The starting design is a 66-residue helical minibinder that lays its second helix across a set of strands in its target, protein TonB from Methylobacterium.

Target: MSSRLLTHGTVLLGLLLVPWPAQARTGVTPAVRNWLSALVTRIDAVDRTDRRGETRGAAGTVVVRVAIAPDGSVRQAEIESSSGSPGLDRRALRAVRGASPFKPPPAELLAETGVADLSVPVQFGP

Starting design: SEELRAELKRLAERYEYYVKNPNSGPSNIVEQAEVRRRFEEVAKAAGYDPKNWKEAREKVRELLAQ

The predicted pose of the binder on its target:
Amino acid sequence: MSSRLLTHGTVLLGLLLVPWPAQARTGVTPAVRNWLSALVTRIDAVDRTDRRGETRGAAGTVVVRVAIAPDGSVRQAEIESSSGSPGLDRRALRAVRGASPFKPPPAELLAETGVADLSVPVQFGP
Amino acid sequence: SEELRAELKRLAERYEYYVKNPNSGPSNIVEQAEVRRRFEEVAKAAGYDPKNWKEAREKVRELLAQ
């Protein structure tokens, strides 16, 4: 068990010596990148068609913790980090839940827990 | 232990970086979730077992105030 802890520390130090843009590009596989981009696009599309309008013109960011099952259905969605606005928080949750189901997640995202457990920033405003 | 507390503080700092610099890019969505899960694991090992993420975020804020 001890060798795994040393390996994590060493890898982190090595990443600090690599140019930042390259590290950002190598953090996920193309399949995961494409799937997550489609996820963000779908959430945005659902929010844009929402006619409730309770937070029209408001700005802020809500981080939503979402667990997505292998079939693409949302099993759980909750506020991970509030915008400070209950209205924006509700709007973000509604958009994430309303976007269910997503396309099935790539297997890489399911490996640890059997679901795609994500921290999705939902951004609103100008 | 001091090692676990130091690790929790480093994780809290990294987590708050993502909160303060929101980015819907694929790597950040995955990385923020990994930091959150790691924080939960280390917190349990340190004897702090939050019931939900709201409680965990209070610990993050507490660590950053030090």

All structures and binding changes described here are computed, and none has been observed in an experiment.

On helix 2, binder R36 forms salt bridges with target E80 and D117, with binder Q32, R37 and E40 adding polar contacts around it. Binder I29 and A33 rest on target L118. From helix 1, Y15 hydrogen-bonds to target E80, which W53 of helix 3 also touches, while the loop residue P22 sits on target T61. Each variant is made from the best design so far, the template, and compared with it.

Is the combination of P26Q, Q32K, R36H and E40R harmful or helpful to the complex?

Prediction: very harmful. No reliable pose emerges, so only the old contacts can guide us. Histidine is shorter than binder R36 and mostly uncharged, making it a poor partner for target E80 and D117. E40R would also put a positive charge where a glutamate paired with target R65. Either could matter, but the mutations at 26 and 32 may share the blame.

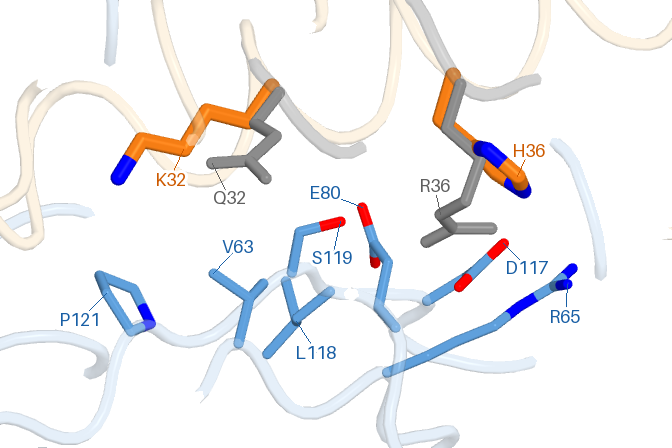
R36H and Q32K laid onto the earlier pose near target R65, E80, D117 and S119, with old side chains gray, new ones orange and target residues blue. Throughout, dashed lines are the polar contacts of just the one model drawn; the discussion ignores those that don't recur across predictions.

In what direction, if any, would Y15N move binding?

Prediction: sharply downward. Binder Y15 both packs against target E80 and hydrogen-bonds to it, and with asparagine the binder finds no dependable placement. Asparagine can donate a hydrogen bond too, so the likely problem is its shorter reach and the missing ring.

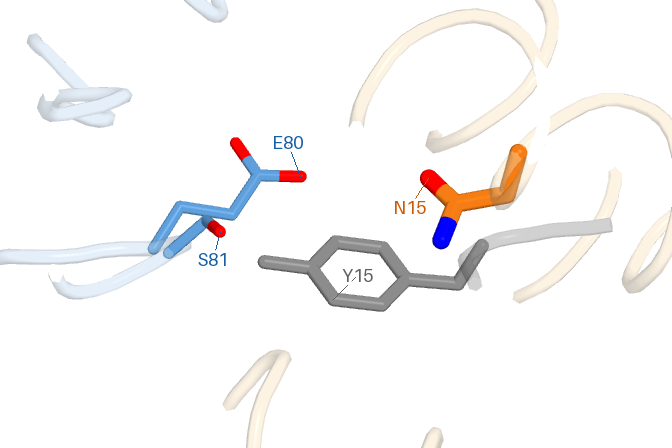
Y15N beside target E80 and S81.

Relative to the template, is the Q32W variant a tighter or a looser binder?

Prediction: much looser. Tryptophan spreads over target V63, S119 and P121 but gives up the glutamine's hydrogen bond to target E80. Binder R36 also stops packing on E80, and binder R37 on target D117. The bulky ring seems to gain its surface at the expense of the polar network.

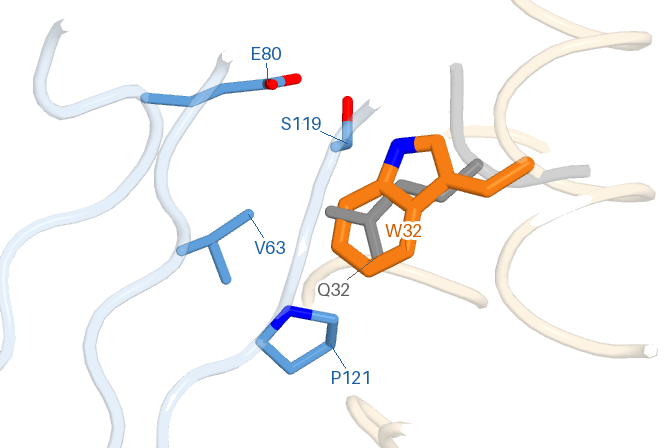
Q32W among target V63, E80, S119 and P121.

Can W53H be regarded as beneficial for engagement of the target?

Prediction: no, it is inconsequential. Histidine keeps the packing on target E80 and adds hydrogen bonds to target R65, E78 and the backbone of I79. Exposed hydrogen bonds compete with water, which may be why they bring no gain. The template keeps W53.

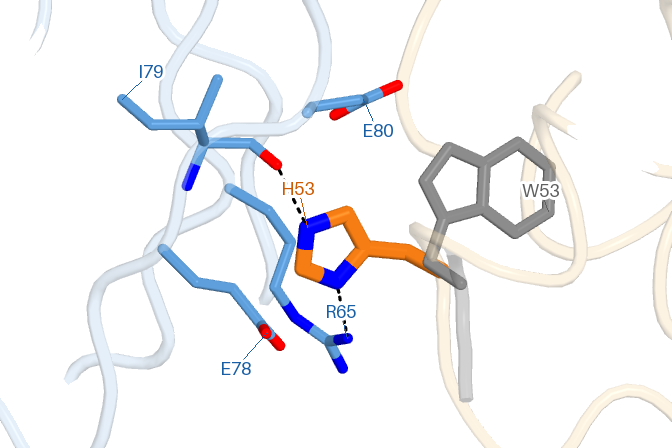
W53H near target R65, E78, I79 and E80, with the old binder laid onto the new pose.

Forgive the basic question, but what does P22Y do to affinity?

Prediction: it reduces it greatly. Binder P22 packs on target T61, and its backbone hydrogen-bonds to target Q123. Tyrosine loses that bond, although it gains one to T61 and packs on target P121 and Q123 as well. The contacts hardly explain so large a drop; perhaps the loop needs proline's rigidity.

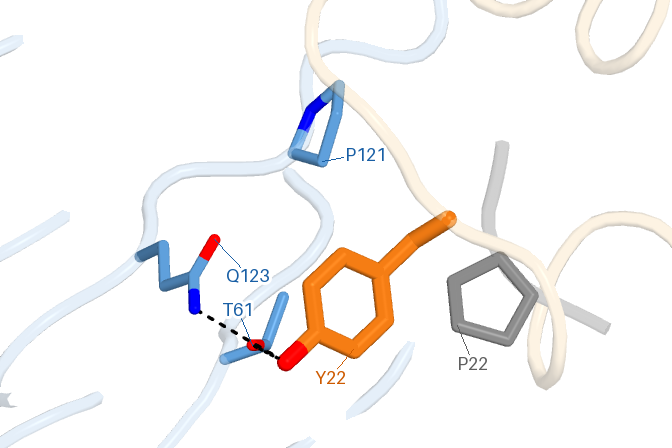
P22Y beside target T61, P121 and Q123.

Does E34R help or harm the complex?

Prediction: it harms it. Binder E34 has no lasting contact with the target, and arginine only grazes target E112. The interface offers no clear reason for the loss, though the charge reversal might unsettle the binder's own helix.

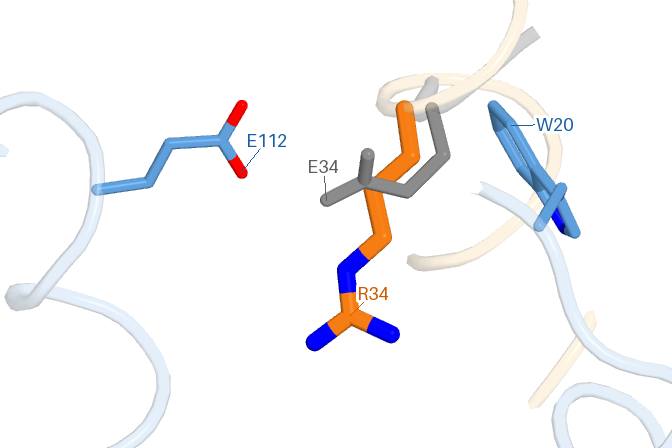
E34R with target W20 and E112.

Which way, if at all, would R57L move binding?

Prediction: far downward. Binder R57, on helix 3, only brushes target E80 and S81, and leucine holds no contact at all. Yet the binder shifts, and its Y15 and R37 lose their packing on target E80 and D117 respectively. The arginine may supply a useful charge near E80 or help hold the helices in position.

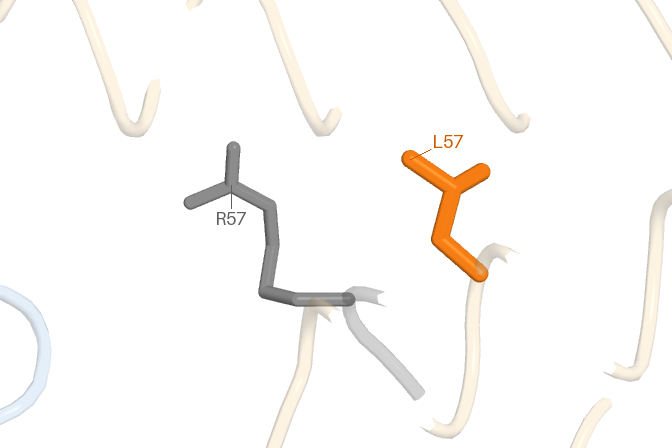
R57L with the old binder laid onto the new pose and no target residue close enough to draw.

Is a variant with Y15K, N23H, V30A and Q32E tighter or looser than the template?

Prediction: far looser. Binder K15 forms a salt bridge with target E80, A30 still meets target V28, and H23 remains peripheral. But binder E32 loses the hydrogen bond to E80, as one might expect between two acids. The pose moves, binder R36 loses its salt bridge to E80, and binder A33 leaves target L118. Repulsion and the loss of the tyrosine are both plausible causes, and this variant cannot separate them.

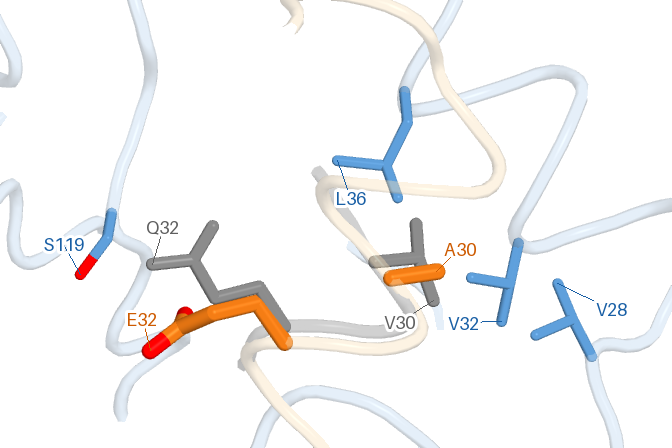
V30A and Q32E near target V28, V32, L36 and S119, with the old binder laid onto the new pose.

Can A33S be counted as beneficial for engaging the target?

Prediction: yes, it is beneficial. Binder A33 packs on target L118 and hydrogen-bonds to target S119 through its own backbone. Serine keeps the packing and bonds to the backbone of S119, so a small polar group appears to fit. Meanwhile binder I29 moves from target L118 to L36, Q32 loses its bond to target E80, and binder R37 its salt bridge to target D117. The source of the net gain is therefore uncertain. A33S joins the template.

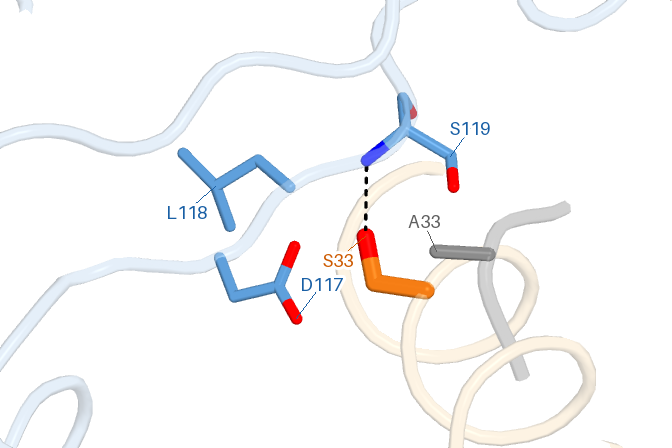
A33S against target D117, L118 and S119.

What, quite simply, does S24N do to affinity?

Prediction: it leaves it about where it was. Serine and asparagine both rest on target V40, so this binder loop position seems to accept either small polar residue. S24 stays.

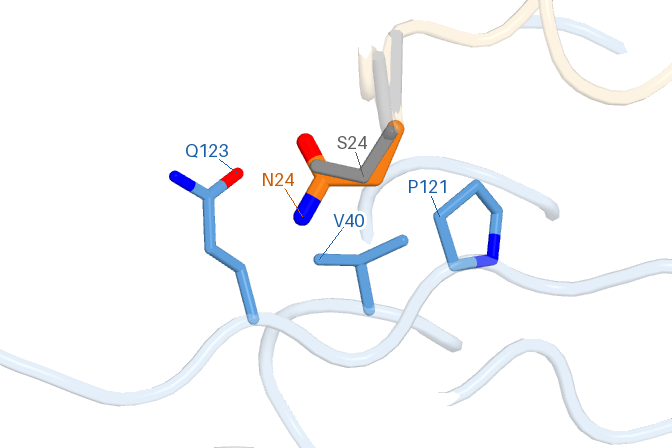
S24N near target V40, P121 and Q123.

Taken together, are S27T, Q32H, A45E and A56T harmful or helpful?

Prediction: helpful. Binder T27 packs on target V28, which serine only skimmed. Binder H32 restores the hydrogen bond to target E80 and packs on target V63 and S119, plausibly because a compact ring can offer both surface and a donor. Binder I29 regains target L118, and binder R37 pairs with target E112. Positions 45 and 56 make no regular contact with the target. No single mutation can claim the gain, and all four enter the template.

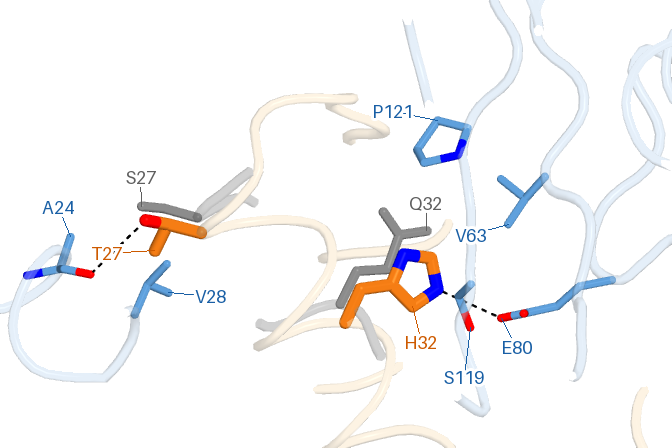
Q32H and S27T with target V28, V63, E80, S119 and P121.

In what direction, if any, would E31R move binding?

Prediction: no direction; it stays put. Neither side chain at binder position 31 keeps in contact with the target, which fits the indifference to charge. The template keeps E31.

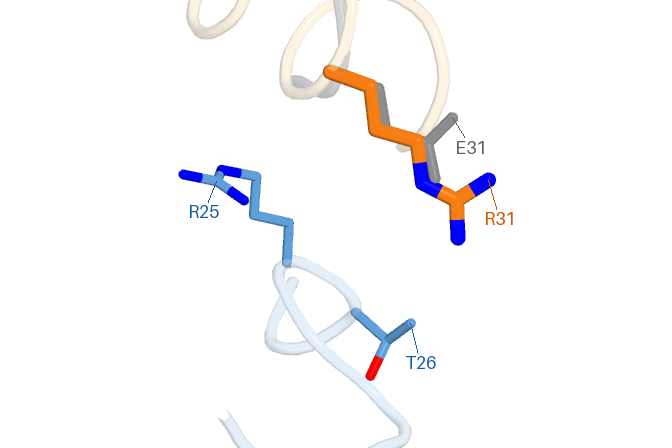
E31R near target R25 and T26, with the old binder laid onto the new pose.

Is the P26A variant a tighter or a looser binder than the template?

Prediction: neither; affinity roughly matches. Alanine sits on target R33 and L36 just as proline does, although binder T27 slips off target V28. A small nonpolar side chain seems sufficient here. P26 is retained.

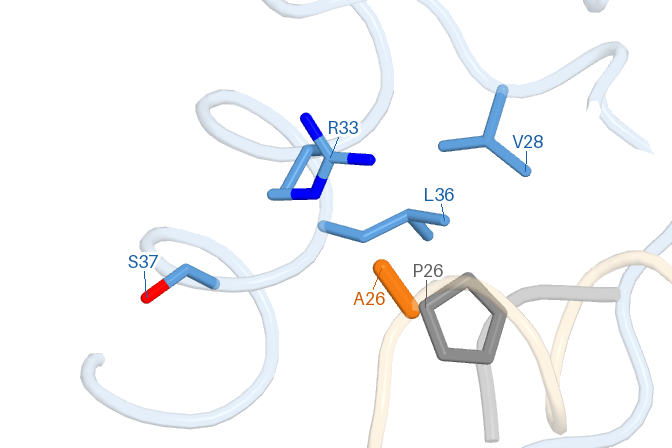
P26A among target V28, R33, L36 and S37.

Can P26K be regarded as beneficial for engagement?

Prediction: no, it is detrimental. Lysine keeps target R33 and L36 and reaches target S37, but its neighbours let go: binder S24 loses target V40, T27 loses target V28, and I29 loses target L36. Since alanine is tolerated, the trouble is probably lysine's length, or its positive charge beside target R33.

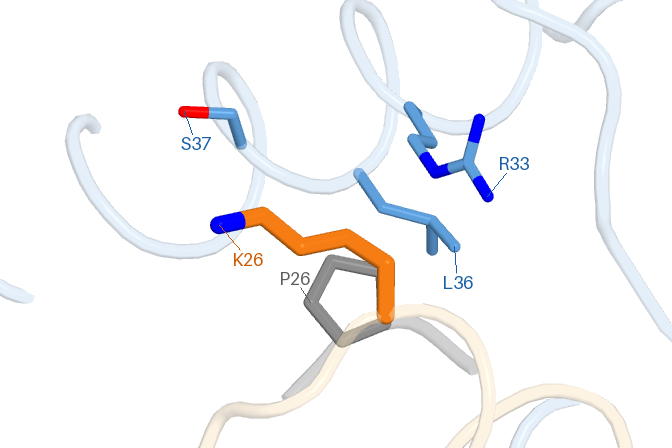
P26K against target R33, L36 and S37, with the old binder laid onto the new pose.

Another basic question: what does S33A do to affinity?

Prediction: it raises it. Alanine keeps the packing on target L118 and gives up serine's bond to the S119 backbone. Binder V19 now packs on target E80, P22 on target V63 and S24 on target P121, while binder T27 and H32 lose target V28 and V63 respectively. This undoes an earlier improvement, but the template has since gained four mutations, including H32 next door. The better residue at binder position 33 apparently depends on its surroundings. Alanine is carried forward.

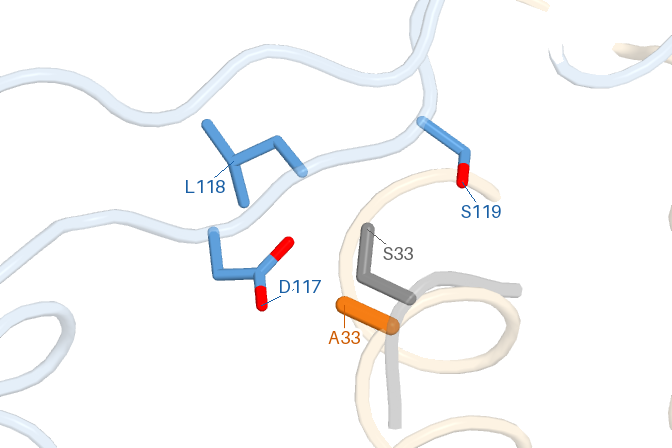
S33A against target D117, L118 and S119.

Is the set R10A, N23S, S24P and H32F harmful or helpful to the complex?

Prediction: strongly harmful. Binder F32 packs on target V63 and S119 but cannot replace histidine's hydrogen bonds to target E80 and S119. Binder P24 trades target V40 and P121 for Q123, while positions 10 and 23 have little or no contact. The binder shifts, and its A33 leaves target L118. The result echoes Q32W, though the new proline in the loop could equally be responsible.

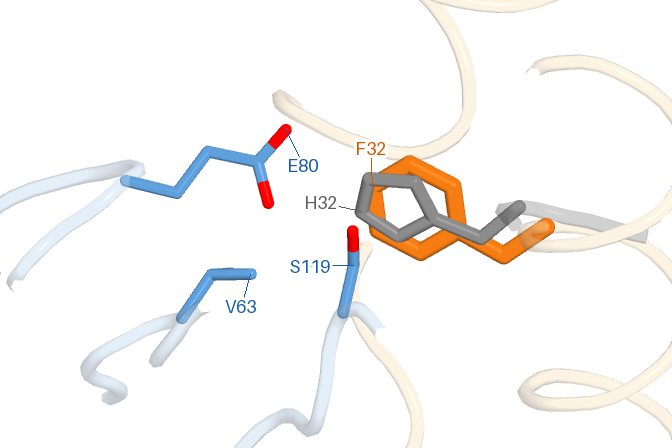
H32F with target V63, E80 and S119.

Where, if anywhere, would R36E move binding?

Prediction: steeply downward, with no credible pose. Binder R36 forms salt bridges to target E80 and D117 and hydrogen-bonds to target S119 and the D117 backbone. Glutamate would place a negative charge between those acids. The likely repulsion seems to outweigh any benefit from removing a positive charge near target R65.

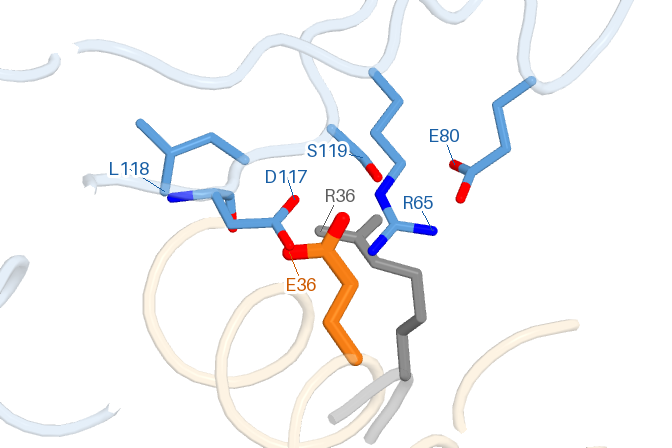
R36E laid onto the earlier pose among target R65, E80, D117, L118 and S119.

The best design overall differs from the start by S27T, Q32H, A45E and A56T. Its modelled interface is confident, and it is predicted to bind far better than the starting design.

Final design: SEELRAELKRLAERYEYYVKNPNSGPTNIVEHAEVRRRFEEVAKEAGYDPKNWKETREKVRELLAQ

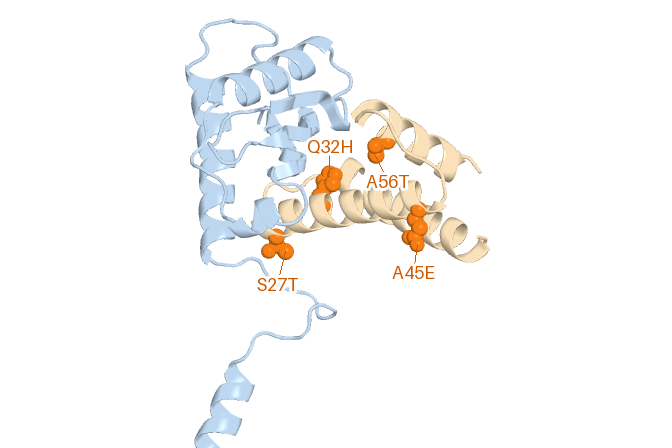
The whole final complex, with the target pale blue, the binder pale orange and the side chains that differ from the start as orange spheres.

What, then, does this target want from a binder? Above all, the predictions favor good partners for target E80 and D117: arginine at binder position 36 to bridge them, and tyrosine at 15 to cover and hydrogen-bond to E80. At 32 they favor a modest polar side chain, with histidine in the best design; tryptophan fares poorly, as do the combinations carrying lysine, glutamate or phenylalanine there. Binder E40 and R37 flank this centre, pairing with target R65 and E112.

Around it, the predictions favor compact side chains: proline at binder position 22, proline or alanine at 26, and alanine or serine at 33, depending on context. Binder I29 and V30 supply nonpolar packing on target L36, L118 and V28. Positions 24, 31 and 53 each tolerate the substitution tried. The changes to avoid are an acid at 36, a short side chain at 15, a large aromatic at 22 or 32, and lysine at 26. Binder E34 and R57 are also best kept, since replacing either lowers predicted binding even though they scarcely meet the target.